# Changing a minibinder against a Cyclobacteriaceae HTH domain-containing protein

The target was an HTH domain-containing protein from Cyclobacteriaceae.

Target sequence: MKDYVLDMSLLKYIERLEQMDQLIRMKATGTSKEFADKLGISRSLMMQELHVLKELGAEIEYDKKRQTYFYKKRMKLFFGFLSKSDDTPKDF

Starting minibinder: PDLRRLIELVEEAIALLERVPSRQARSMVNYSKVIRAWLRLKVKRGLEVSPSSLEVMIARLSEGGDVVRRYSGSRELWEEYMRVYERIKEEIAR

This is the structural model for those sequences.
């Protein structure tokens, strides 16, 4: 079976990364195998996507005693909305 | 569309967005890096991309142009971004 379910659309790919972020923040991933199972993907793909999060600046480690991935610093994946007052436009 | 070419163009868009000092640009950089990762996965697996996913990509990268226009203070940077964006649309149309 091809991996079309895992990579079918860009929006579903983004949703999976957001799910990973939530589980890492909650310290609720489990082992790498359990994390992949929760996401419904292979362990190899999960590890590649973990690398994507690191490329975005996430500092992720594995806690063997708690059996979870976690952020070393309080962090959150952010694609959300920003209010207009956050920055002043610099129109030209 | 040539996905490897699209990856190169998205990388150019990311580099331009990273020069914009705003949280809006930071968010757009994150989206663009996820697009790049998704394209790299498609290339690695020998998979094709759906027209609907290409439409999402175009719409999101179009918003990057608005961010550069509003938050960079640089017509030159905005023109560079828009040239890259137009090349992305041209590649998708091939």
């Amino acid at each position: 079976m091809k991996d079309y379910v895992l990579d079918m659309s860009l929006l579903k790919y983004i949703e999976r990364l957001e799910q990973m972020d939530q589980l890492i923040r909650m310290k609720a991933t489990g082992t790498s195998k359990e994390f992949a199972d929760k996401l419904g993907i292979s362990r190899s793909l999960m590890m590649q996507e973990l690398h994507v999060l690191k490329e975005l600046g996430a500092e992720i480690e594995y806690d063997k005693k708690r059996q979870t991935y976690f952020y070393k610093k309080r962090m959150k994946l952010f694609f959300g909305f920003l209010s207009k007052s956050d920055d002043t436009p610099k129109d030209f | 569309p040539d996905l490897r070419r699209l990856i190169e163009l998205v990388e150019e868009a990311i580099a331009l967005l990273e020069r914009v000092p705003s949280r809006q640009a930071r968010s757009m950089v994150n989206y663009s890096k996820v697009i790049r990762a998704w394209l790299r996965l498609k290339v690695k697996r020998g998979l094709e991309v759906s027209p609907s996913s290409l439409e999402v990509m175009i719409a999101r990268l179009s918003e990057g142009g608005d961010v550069v226009r509003r938050y960079s203070g640089s017509r030159e940077l905005w023109e560079e971004y828009m040239r890259v964006y137009e090349r992305i649309k041209e590649e998708i149309a091939r």

All structures and binding outcomes here were computed from modelled interfaces, not measured.

## Round 1: R69Y

The binder's R69, in helix 3, lay against the target's F92. Tyrosine there was predicted to be deleterious. It made no lasting contact, and the binder's R23 and Q24 also lost contacts. The rigid ring may have been unable to follow arginine's path to F92.

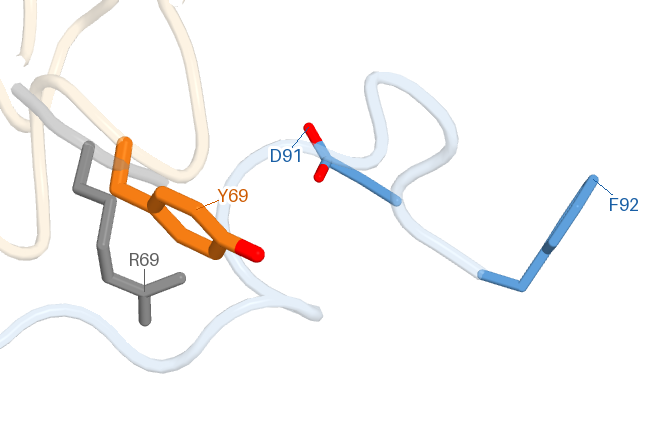
R69Y near target D91 and F92, with the old side chain gray, the new one orange and target residues blue. Here and below, any dashes link polar atoms that lie close in one sampled model; the description keeps to bonds found in a majority of the models.

## Round 2: W38F

In binder helix 2, W38 rested against target S9, L10 and Y13. With phenylalanine, the design was predicted to bind better and became the incumbent. F38 kept all three partners, so the smaller ring may simply have fitted this largely hydrophobic site more comfortably.

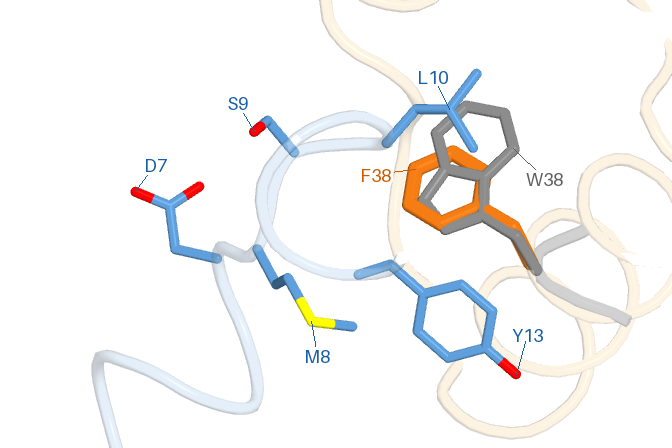
W38F with target D7, M8, S9, L10 and Y13.

## Round 3: R69P

The incumbent's R69 only grazed target F92. The calculation disfavored proline in its place. P69 did sit against F92, but proline lacks a backbone hydrogen-bond donor and may have strained helix 3.

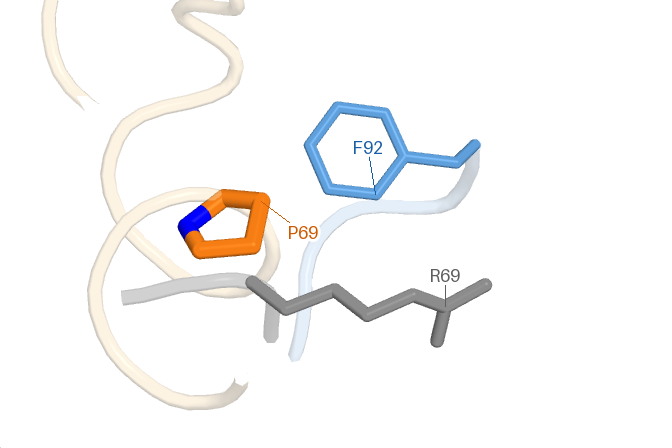
R69P beside target F92.

## Round 4: A37V

The binder's A37, in helix 2, nestled against target Y13 and V52. The valine variant was expected to be a weaker binder. V37 kept both partners, but the binder's L41 lost target L45, while new contacts formed elsewhere. A branched side chain may have crowded this spot.

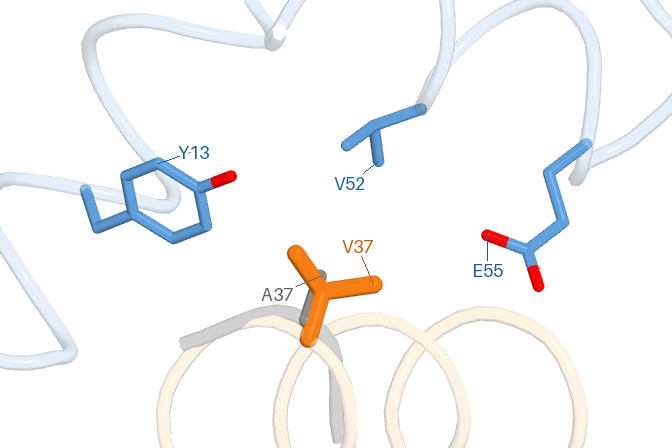
A37V with target Y13, V52 and E55.

## Round 5: S27A/A37G/E63L

Binder S27 touched target F78 and hydrogen-bonded to the backbone of F79 and G80. A37 met target Y13 and V52, while E63 had no regular partner.

The combination was predicted to be very harmful. A27 touched F78 and F79 without the hydrogen bonds, G37 only brushed Y13, and L63 stayed unengaged. Lost packing and glycine's poor helix propensity could have contributed, but no change was isolated.

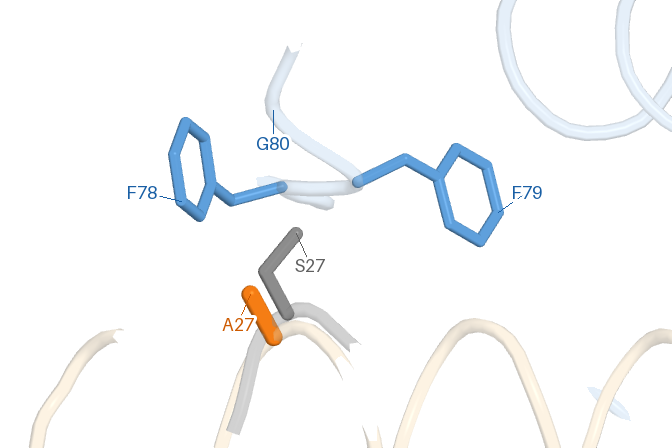
S27A beside target F78, F79 and G80.

## Round 6: Y31M/K42M/R60K

On the binder, Y31 lay against target I14 and F79, while K42 and R60 hydrogen-bonded to the backbone of target M8 and F79, respectively.

The trio was predicted to be beneficial and was carried forward. M31 kept both partners, M42 settled against M8, and K60 made no consistent contact. The binder's L41 also reached M8. Better hydrophobic packing around M8 was a plausible reason, though the credit belonged to the set.

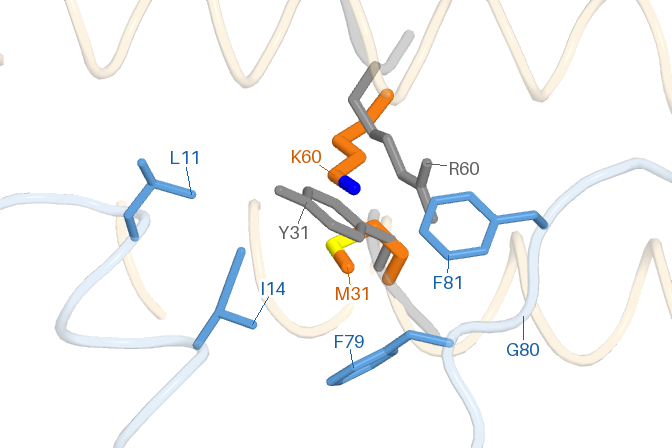
Y31M and R60K with target L11, I14, F79, G80 and F81.

## Round 7: R23L/R26L/V56E

The binder's R23 formed a salt bridge with target D86, and its R26 hydrogen-bonded to the backbone of target L56. V56, in binder helix 3, touched target L10 and L11.

These changes were predicted to be neutral overall, so the incumbent stayed. L23 skimmed F78 and D87, L26 found no partner, and E56 retained L10. Either the lost polar contacts mattered little or gains and losses cancelled.

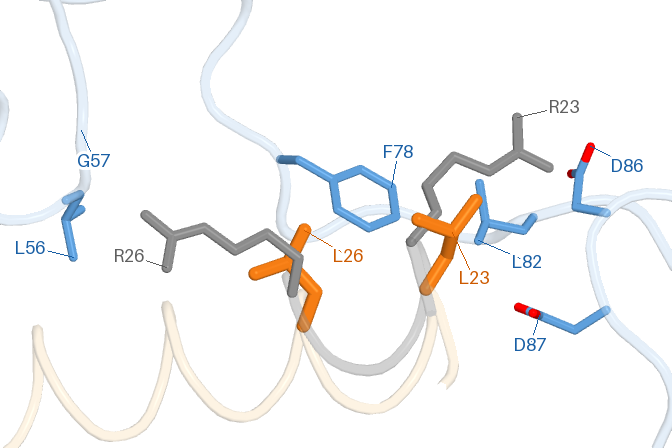
R23L and R26L with target L56, G57, F78, L82, D86 and D87.

## Round 8: S27Q

The incumbent's S27 touched target F78 and hydrogen-bonded to the G80 backbone. Glutamine was predicted to be harmless but no improvement, and was not kept. Q27 held F78 without that bond, while the binder's R23 and Y71 gained contacts with target D87, perhaps compensating.

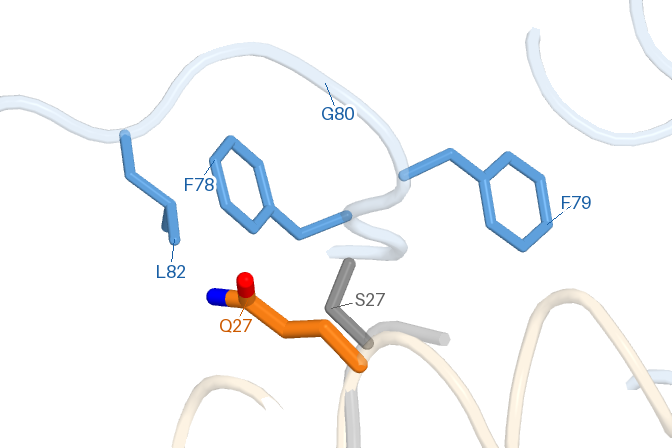
S27Q with target F78, F79, G80 and L82.

## Round 9: A37V/L47A/R70Q

Binder A37 contacted target Y13 and V52, the loop residue L47 leaned on target M8, and R70 lightly touched target D86, P89 and K90.

This variant was predicted to bind worse. V37 kept only V52, A47 lost M8, and Q70 made a backbone-to-backbone hydrogen bond with K90. As with A37V alone, binder L41 lost target L45, suggesting that valine again disturbed its surroundings.

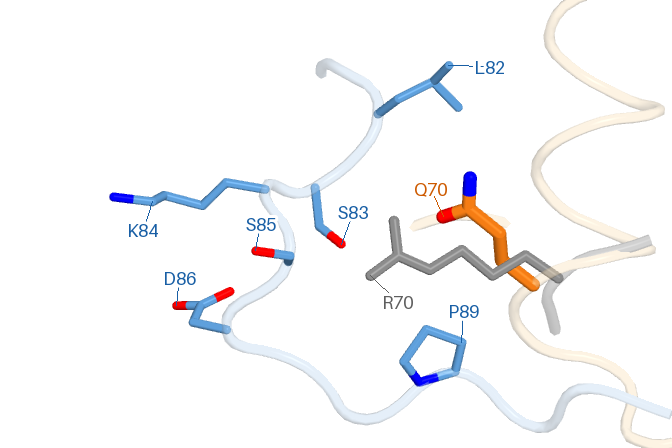
R70Q with target L82, S83, K84, S85, D86 and P89.

## Round 10: A37I/F38L/M57L

The binder's A37 sat against target Y13 and V52, its F38 against M8, S9, L10 and Y13, and its M57 at the edge of L10.

The calculation strongly disfavored the set. No reliable bound arrangement emerged, so new contacts could not be read. Altering two neighbors that both met target Y13 may have spoiled the fit of helix 2.

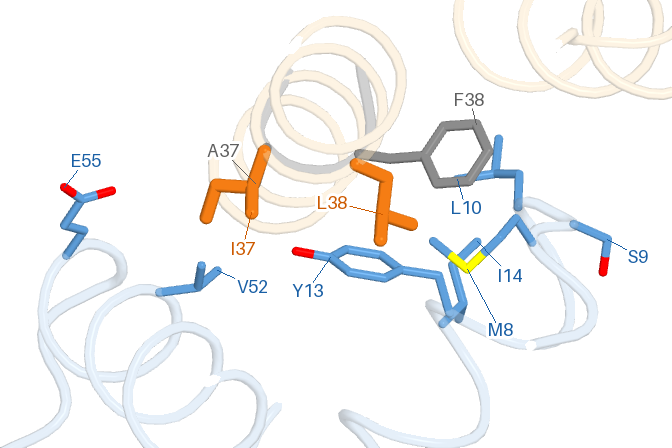
F38L and A37I, laid onto the earlier design's pose, with target M8, S9, L10, Y13, I14, V52 and E55.

## Round 11: R23L/R26A/R45E

Binder R23 paired with target D86, R26 bonded to the target's L56 backbone, and R45 had marginal contact with target D3 and L45.

The variant was expected to bind about as well as the incumbent, which remained. L23 rested on target L82, while A26 and E45 made no lasting contact. As in round 7, the arginines at 23 and 26 appeared replaceable.

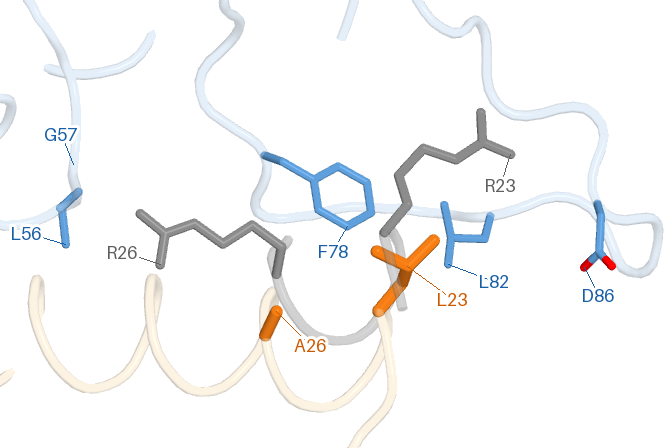
R23L and R26A with target L56, G57, F78, L82 and D86.

## Round 12: D66W/R70S/S74L

The binder's D66 had no regular partner, R70 grazed target D86, P89 and K90, and S74 brushed target F92.

Together the changes were predicted to be deleterious. None of the new residues engaged the target, and the binder shifted position. The added hydrophobic bulk apparently found nothing to cover, though the cause of the shift was unclear.

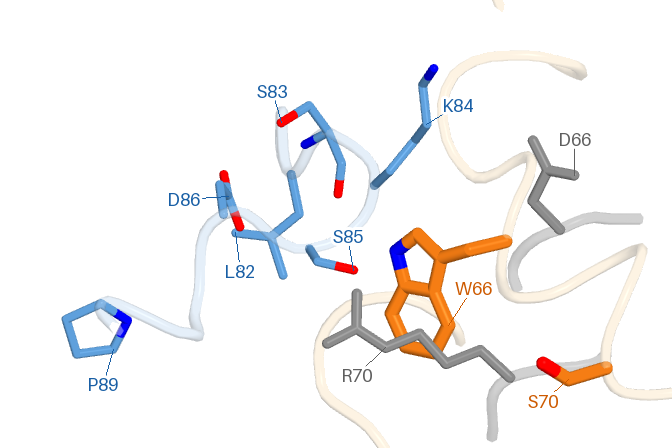
R70S and D66W with target L82, S83, K84, S85, D86 and P89.

## Round 13: F38L

Binder F38 lay against target M8, S9, L10 and Y13. With leucine as the only change, the design was expected to be a much weaker binder. The model could not place it with confidence, suggesting that hydrophobicity without the ring was insufficient. F38L alone could therefore have accounted for round 10.

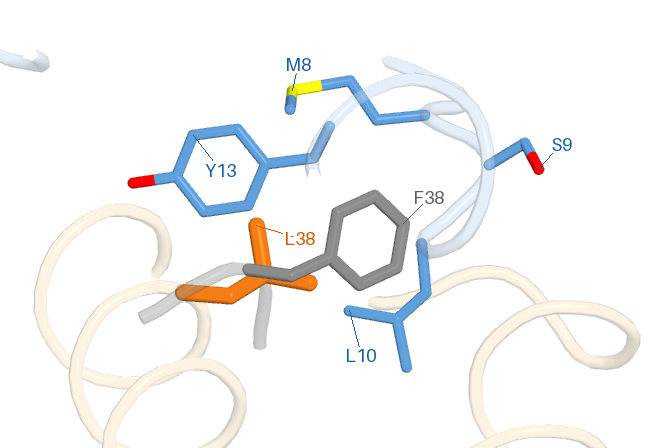
F38L with target M8, S9, L10 and Y13.

## Round 14: S53E

In binder helix 3, S53 hydrogen-bonded to the backbone of target L10. Glutamate was predicted to be harmful. E53 still bonded to that backbone and added packing with S9 and L10, so the contacts did not explain the result. Partly burying a charge may have been costly.

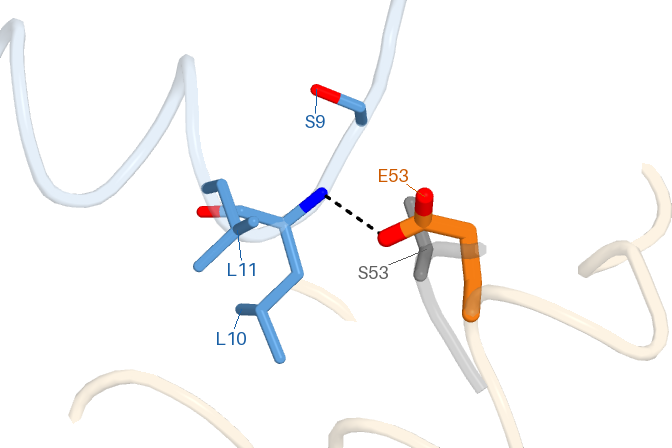
S53E beside target S9, L10 and L11.

## Round 15: V56E

The binder's V56 touched target L10 and L11. Glutamate, now tried alone, was favored by the calculation, and this design became the incumbent.

E56 kept both leucines, leaving no obvious explanation in the contacts. Glutamate suits a helix better than valine and might have laid its methylene groups against the leucines with its charge in solvent. In round 7, the accompanying changes may have masked this benefit.

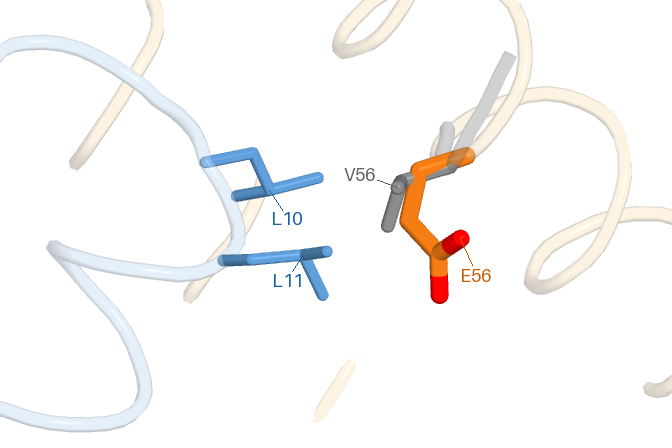
V56E beside target L10 and L11.

## Round 16: F38L

In the incumbent carrying E56, F38 still contacted target M8, S9, L10 and Y13. The leucine variant was predicted to bind far worse. This time it could be placed: L38 kept M8, L10 and Y13 but lost S9, and binder L41 lost target Y13. Despite new contacts elsewhere, leucine seemed to underfill the site.

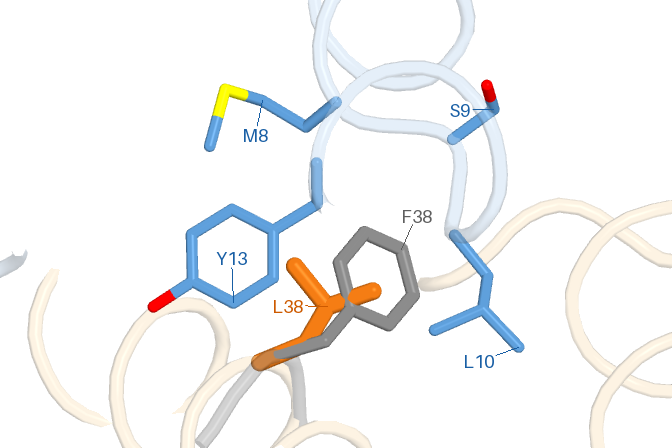
F38L in the E56 design, with target M8, S9, L10 and Y13.

## Round 17: K33L/R40P/L47M

Binder K33 rested on target L56, R40 just reached target E55, and L47 lay against target M8.

The set was predicted to be strongly deleterious. L33 and M47 kept their partners, while P40 had none. Proline within helix 2, the main binding helix, was the likeliest cause, although it was not tested alone.

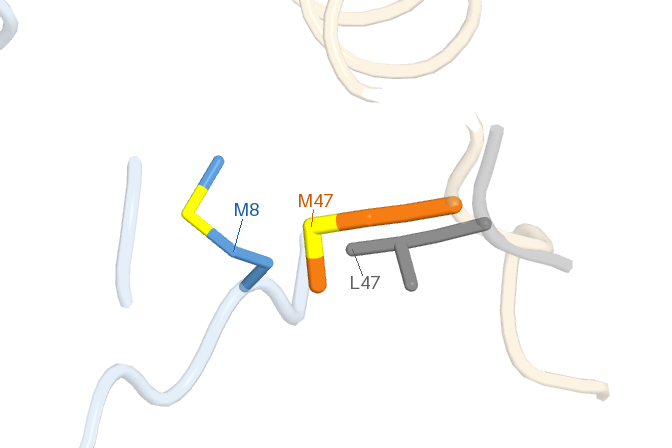
L47M beside target M8.

## The resulting design

The best design came from round 15 and carried Y31M/W38F/K42M/V56E/R60K. It was predicted to bind far better than the start, with a confidently modelled interface.

Final sequence: PDLRRLIELVEEAIALLERVPSRQARSMVNMSKVIRAFLRLMVKRGLEVSPSSLEEMIAKLSEGGDVVRRYSGSRELWEEYMRVYERIKEEIAR

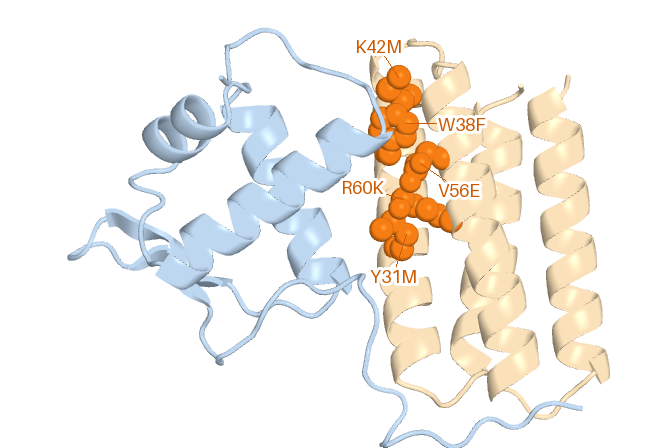
The final complex, with the target pale blue, the binder pale orange and the changed side chains as orange spheres.

## What this target wants

The predictions favored a hydrophobic face on binder helix 2. Position 38, against target M8, S9, L10 and Y13, did best with phenylalanine, ahead of tryptophan and far ahead of leucine. Position 37, against target Y13 and V52, did best with alanine. Methionine at 31 covered target I14 and F79, and M42 joined L41 and L47 around target M8, though the two methionines were favored only together with K60. Binder V34 and I35 extended this face but were never varied.

On helix 3, the calculation preferred serine at 53 for bonding to the target's L10 backbone, and glutamate at 56 beside target L10 and L11. It also preferred arginine at 69, which in the final model formed a salt bridge with target D91 and, with binder R75 and W78, contacted target F92. Binder positions 23 and 26 appeared tolerant, and 27 accepted glutamine.

The predictions argued against losing the ring at 38, branching at 37, glutamate at 53, tyrosine at 69 and proline within the binding helices. Extra contacts alone did not guarantee better predicted binding.